Designing a minibinder against an SH3 domain-containing protein

The target is an SH3 domain-containing protein from Parasphingopyxis, and the sequence used here may be just one domain of it.

Target sequence: MMRISRLTPIAAAALPLFMATPAHADDGEEALEPFRECGTIAEGPARLACFDAALSGADAAQQARQERRRRRTVEDFGLSGIQIEERYERELRRSEERGGSAEDVADLAPPEPESVTSVITETFIDGTRRRVFLLENGQIWREGSNTTLRGRIRVGSTATVSRGGIGGYRLRIEGRTGFISVARIR

The binder is a 69-residue miniprotein with this starting sequence: DDDDDDDDYYIDIEPLPDGDLELMLYVRDADDGDDDLLPRFMVVLEDPTYEEIRRVFREMREFARARRR

The site centers on the target's strand from T121 to D126. With it come the hydrophobic side chains of L134, I140 and I185, and the arginines R142, R152, R154 and R186. The binder lays its first strand and its helix against this surface, with an aspartate-rich N-terminal loop alongside. All structures and binding effects described here are computed predictions, and none is an experimental finding. Each mutant is built on the best design so far and compared with it.

We begin with R61K in the binder's helix, where the arginine forms a salt bridge with the target's E122 and a hydrogen bond to the backbone of T123. The mutant ranks better, and the change is kept. Lysine makes both of the same interactions, while the pose shifts and the binder's I13 comes to rest against the target's V132. The benefit may lie in how the binder settles around the shorter side chain.

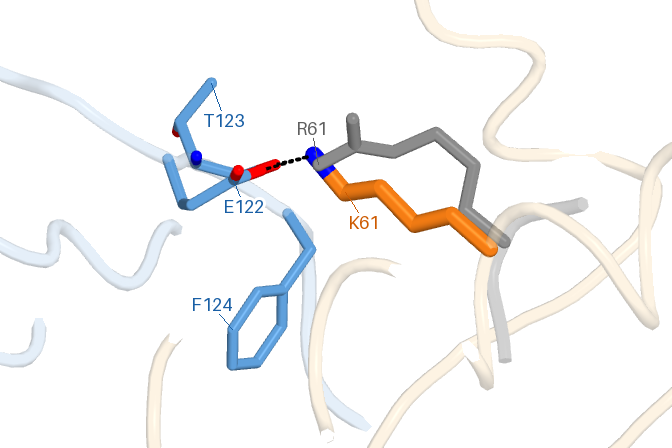
R61K near the target's E122, T123 and F124, with the old side chain gray, the new one orange and target residues blue. The close-ups each come from a single predicted structure, whose polar contacts are dashed; the text goes by what most predictions agree on, which may be fewer bonds.

Next comes I11L+D47E+F57Y. The binder's I11 lies against the target's F124 and shares a backbone hydrogen bond with I125, D47 pairs with R186, and F57 contacts E122, F124 and L134. Predicted affinity decreases sharply, and the mutant is dropped. No reliable pose emerges. Leucine favors strands less than isoleucine does, and tyrosine brings a hydroxyl to a largely hydrophobic patch, but the three effects cannot be separated.

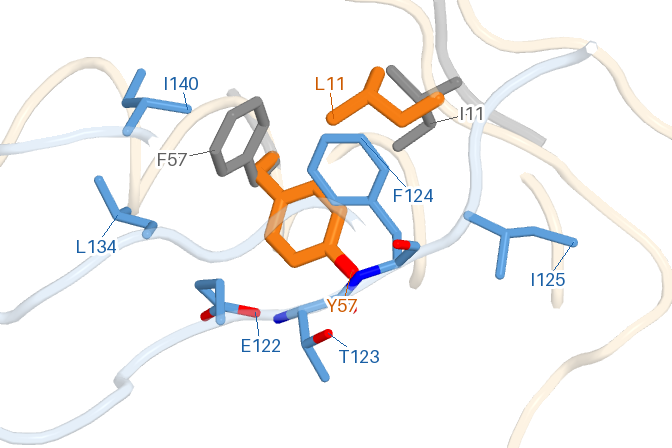
F57Y and I11L laid onto the earlier design's pose, near the target's F124, I125 and L134.

In L21E+D47N+R58F, the binder's L21 and D47 both start out touching the target's R186, and R58 in the helix forms a salt bridge with E122. This mutant ranks far worse and is set aside. Its placement on the target is too uncertain to read contacts from. Removing charged partners of both R186 and E122 while making a leucine acidic may be too much at once.

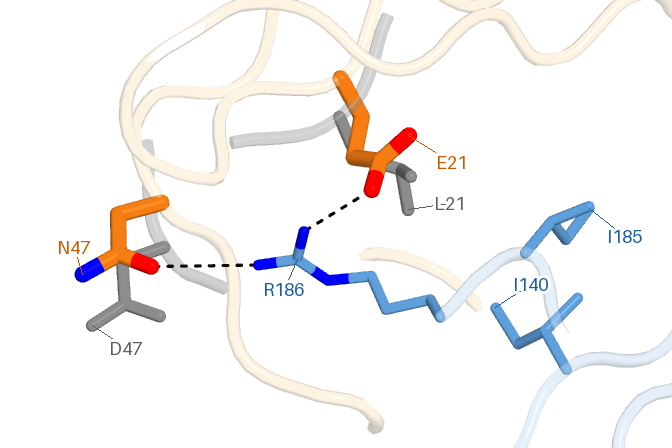
L21E and D47N with the target's I140, I185 and R186.

D4G+D8N+E14K replaces three acidic binder residues. D4, in the N-terminal loop, only grazes the target's T123 and R152, and neither D8 in that loop nor E14 in the first strand has a lasting contact. The combination is superior by the score and is carried forward. The pose shifts, but G4 merely brushes T123 and the other two stay uninvolved. The contacts do not explain the gain, though less repulsion within this very acidic binder is a possibility.

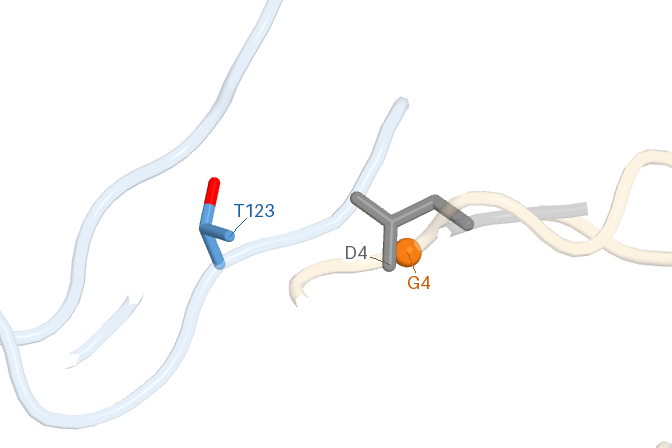
D4G beside the target's T123, with the old binder laid onto the new pose.

D7P alters the same loop, at an aspartate with no consistent target contact. It is expected to enhance affinity, so it stays. The proline lightly touches the target's I125, the pose moves, and the binder's D2 takes over from D3 as the salt-bridge partner of R152. Proline restricts the backbone, which may help hold a floppy loop in a useful shape.

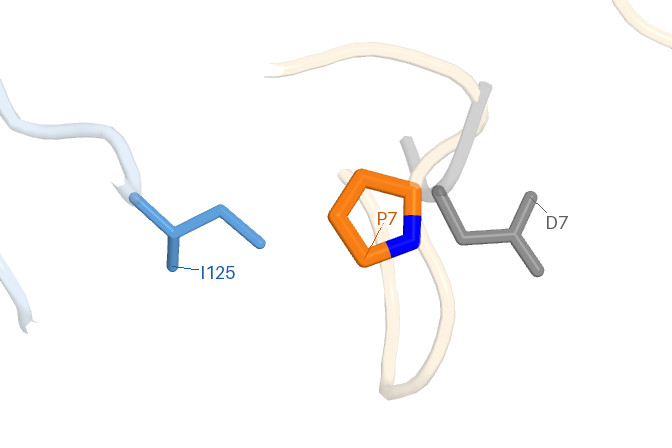
D7P next to the target's I125.

D1K reverses the charge of the binder's first residue, which makes only glancing contact with the target's V155. Predicted affinity decreases, and D1 is retained. The pose shifts and the lysine finds no steady partner. A positive charge plausibly suits this end of the binder poorly, since the loop lies by the target's R152 and R154.

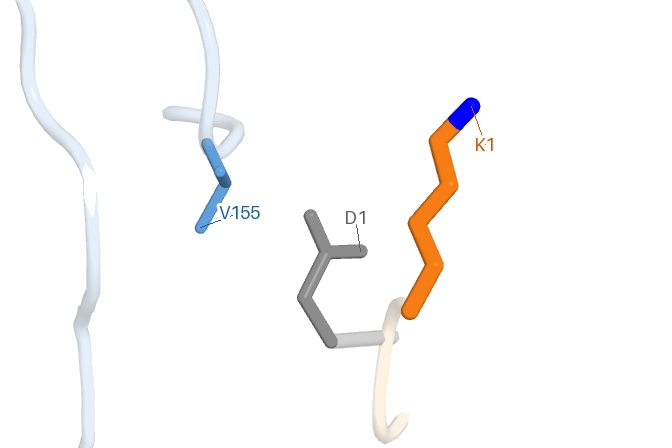
D1K near the target's V155.

Now consider D5Y+V44I+I53M. The binder's D5 skims the target's R152, V44 in the third strand has no regular contact, and I53 in the helix sits against L134 and I140. The mutant ranks better and becomes the best design so far. Y5 lies against the target's I125, R131 and R152, M53 reaches G138 as well as the old partners, and I44 stays out of the interface. In the shifted pose, the binder's D2 gives up R152 for a backbone hydrogen bond with V155, and R54 loses its salt bridge to E122. Broader packing by the tyrosine and methionine is a likely reason for the gain, although no change is tested alone.

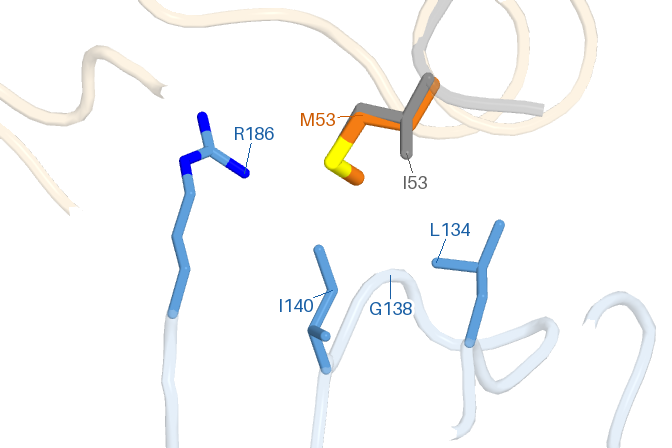
I53M among the target's L134, G138 and I140, with the old binder laid onto the new pose.

Y10K+I11V+R40K involves the binder's first strand, where Y10 covers the target's D126 and G127 and I11 contacts F124 and I125. R40 has no steady partner on the target. The result is far inferior by the score and is discarded. K10 and V11 nevertheless keep the same partners, including the backbone hydrogen bond to I125, so the contacts leave the drop unexplained. Losing an aromatic ring and some hydrophobic bulk may make this strand fit less snugly.

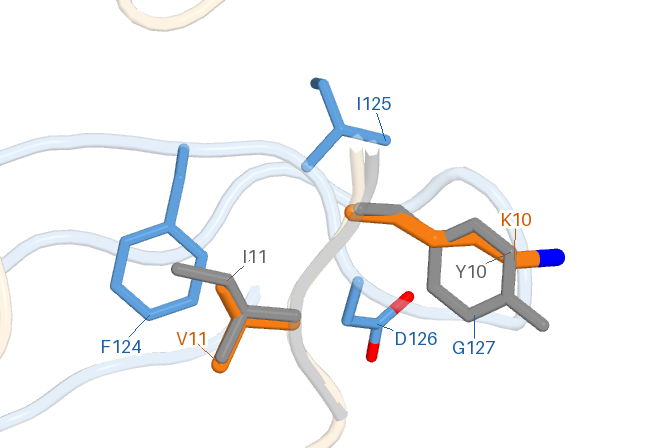
Y10K and I11V along the target's F124, I125, D126 and G127.

R55V changes a binder helix residue that hardly reaches the target's A12. The ranking is essentially unchanged, and R55 remains. Valine makes no lasting contact, which suggests that this position contributes little to the interface.

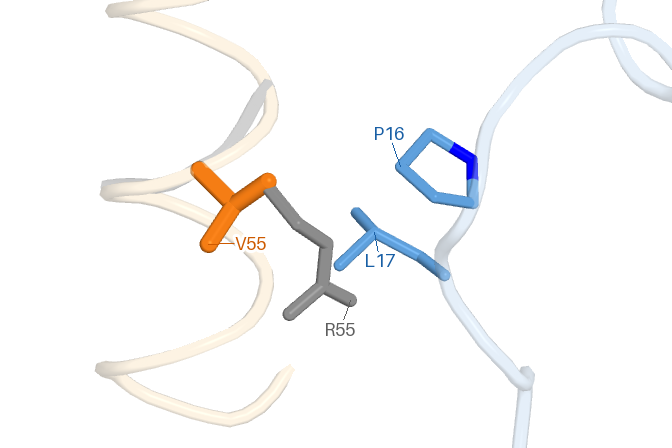
R55V with the target's P16 and L17, the old binder laid onto the new pose.

With Y5H+Y10K+F57L, three binder aromatics are replaced. Y5 touches the target's I125, R131 and R152, Y10 touches D126 and G127, and F57 spans E122, F124, L134 and I140. The mutant is expected to reduce affinity and is not kept. H5 preserves the tyrosine's partners, but K10 slips toward I125 and sits near the like-charged R129, and L57 no longer reaches L134 or I140. Either charge repulsion or thinner hydrophobic packing could account for the loss.

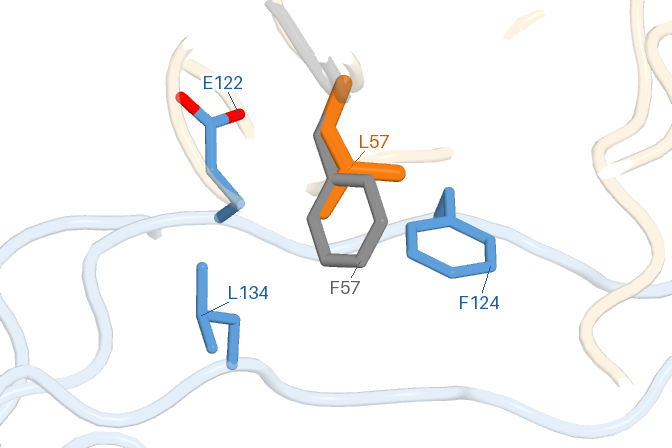
F57L by the target's E122, F124 and L134, with the old binder laid onto the new pose.

I13V shortens a side chain of the binder's first strand that nestles among the target's F124, V132, I140 and I185, while its backbone hydrogen-bonds to R142. Predicted affinity holds about level, and I13 is left in place. In a shifted pose, valine loses V132 and I140 but keeps F124, I185 and the hydrogen bond. Those remaining interactions appear to be enough.

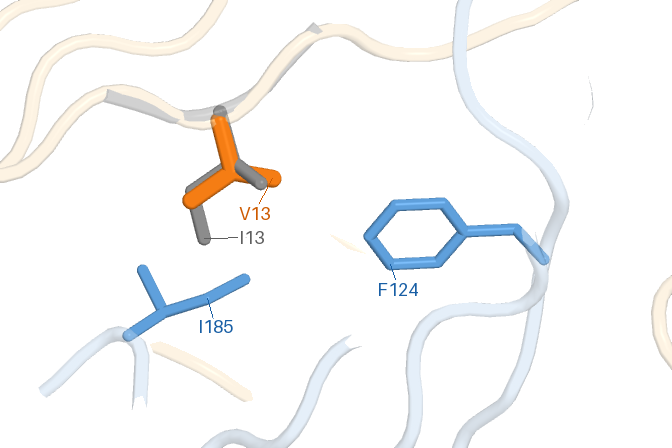
I13V with the target's F124 and I185, the old binder laid onto the new pose.

In P48Q+Y50R+K61Q, the binder's P48 initially rests on the target's R186 and bonds to it through the backbone. Y50 hydrogen-bonds to T121 and lies across L134, L135, E136 and G138, and K61 engages E122 and T123. The mutant ranks much worse and is rejected. The model cannot place it with confidence, perhaps because interactions at both ends of the helix are disturbed together.

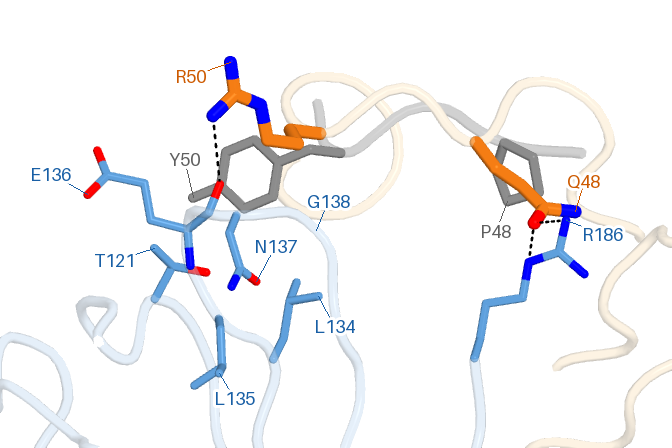
Y50R and P48Q near the target's T121, L134, E136 and R186.

P39H+D47N+K61L replaces the binder's P39, which has no stable target contact, along with D47 and K61, which form salt bridges to the target's R186 and E122 respectively. It is inferior by the score, so these changes are dropped. N47 still hydrogen-bonds to R186 and H39 makes no steady contact, but L61 only brushes E122, T123 and F124. Leucine can supply neither the lysine's charge nor its side-chain hydrogen bond, making it a likely contributor to the loss.

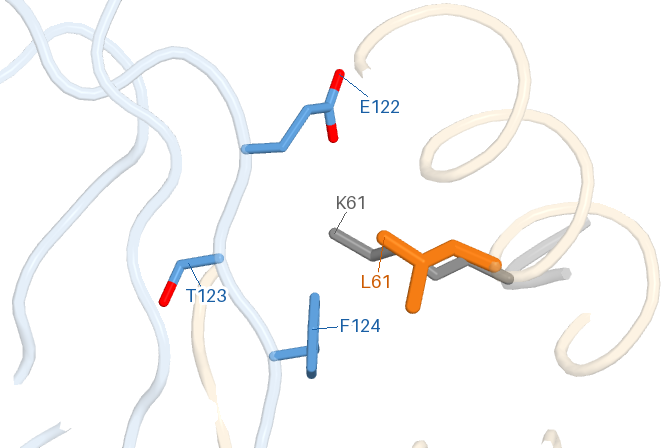
K61L beside the target's E122, T123 and F124.

D32K+D34N+P39S changes two binder loop residues and one in the third strand, none in regular contact with the target. The mutant ranks about the same and is not adopted. The new residues also stay clear, although the pose shifts and the binder's I13 loses its hydrogen bond to R142. These positions seem tolerant.

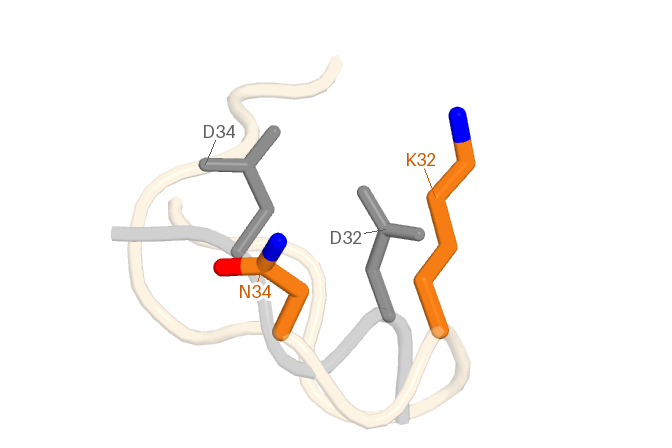
D32K and D34N, with the old binder laid onto the new pose and no target residue close enough to draw.

D47N by itself removes the charge from the binder's salt bridge with the target's R186. Predicted affinity is little changed, and D47 stays. The pose adjusts and asparagine hydrogen-bonds to R186, apparently an adequate substitute. This suggests that the earlier losses in mutants containing D47N come mainly from their other changes, or from the combinations.

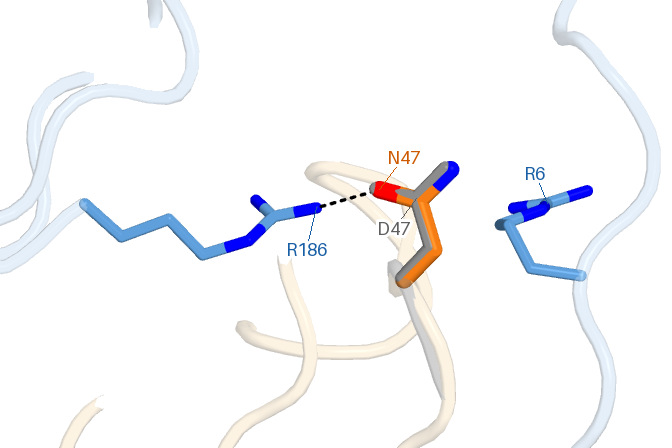
D47N with the target's R6 and R186, the old binder laid onto the new pose.

L21Y+Y50R+E52Q alters the binder's L21, which leans on the target's R186, Y50, which covers T121 and the stretch around L134, and E52, which scarcely touches A12. It is expected to reduce affinity greatly and is discarded. Y21 still contacts R186, and Q52 has no steady partner. R50 bonds to the backbone of E136 and touches N137 and G138, but abandons T121, L134 and L135. The binder's I13 and G19 lose contacts too. Both mutants containing Y50R fare very poorly, which points to the tyrosine's importance without isolating it.

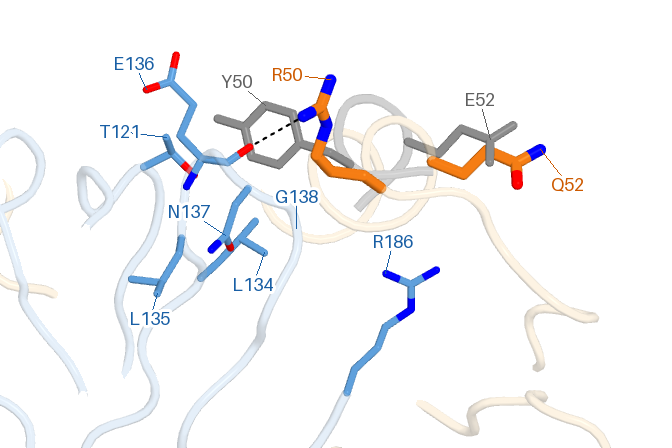
Y50R and E52Q near the target's T121, L134, E136 and G138.

The best design overall carries R61K, D4G+D8N+E14K, D7P and D5Y+V44I+I53M. It ranks far better than the start, and its interface is predicted with confidence.

Final sequence: DDDGYDPNYYIDIKPLPDGDLELMLYVRDADDGDDDLLPRFMVILEDPTYEEMRRVFREMKEFARARRR

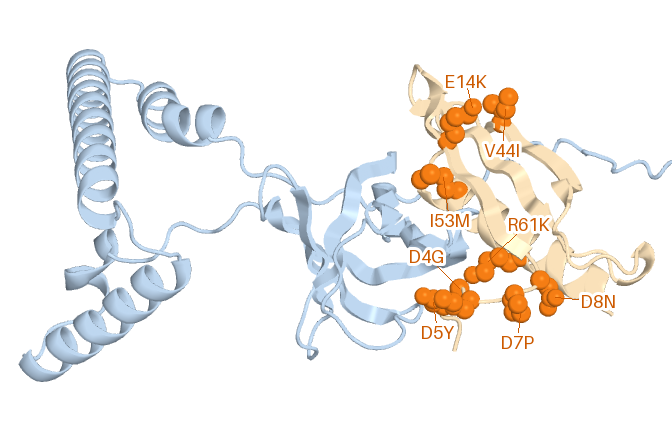
The whole final complex, with the target pale blue, the binder pale orange and side chains that differ from the start as orange spheres.

For this target, the predictions favor a binder strand that pairs with the backbone of I125, with tyrosine at binder position 10, isoleucine at 11, and isoleucine or valine at 13 against the target's F124 and I185. They favor a helix whose Y50, M53 and F57 cover the hydrophobic surface around the target's L134 and I140, and whose R58 and K61 meet E122. By the target's R186, the binder keeps L21 and P48, and either aspartate or asparagine serves at 47. The N-terminal loop does best with proline at 7, tyrosine at 5 and an acidic tip near the target's arginines.

The predictions disfavor lysine at binder position 1. With less certainty, because the changes come in groups, they also argue against lysine at 10, arginine at 50, replacing the phenylalanine at 57, and removing the positive charge at 58 or 61.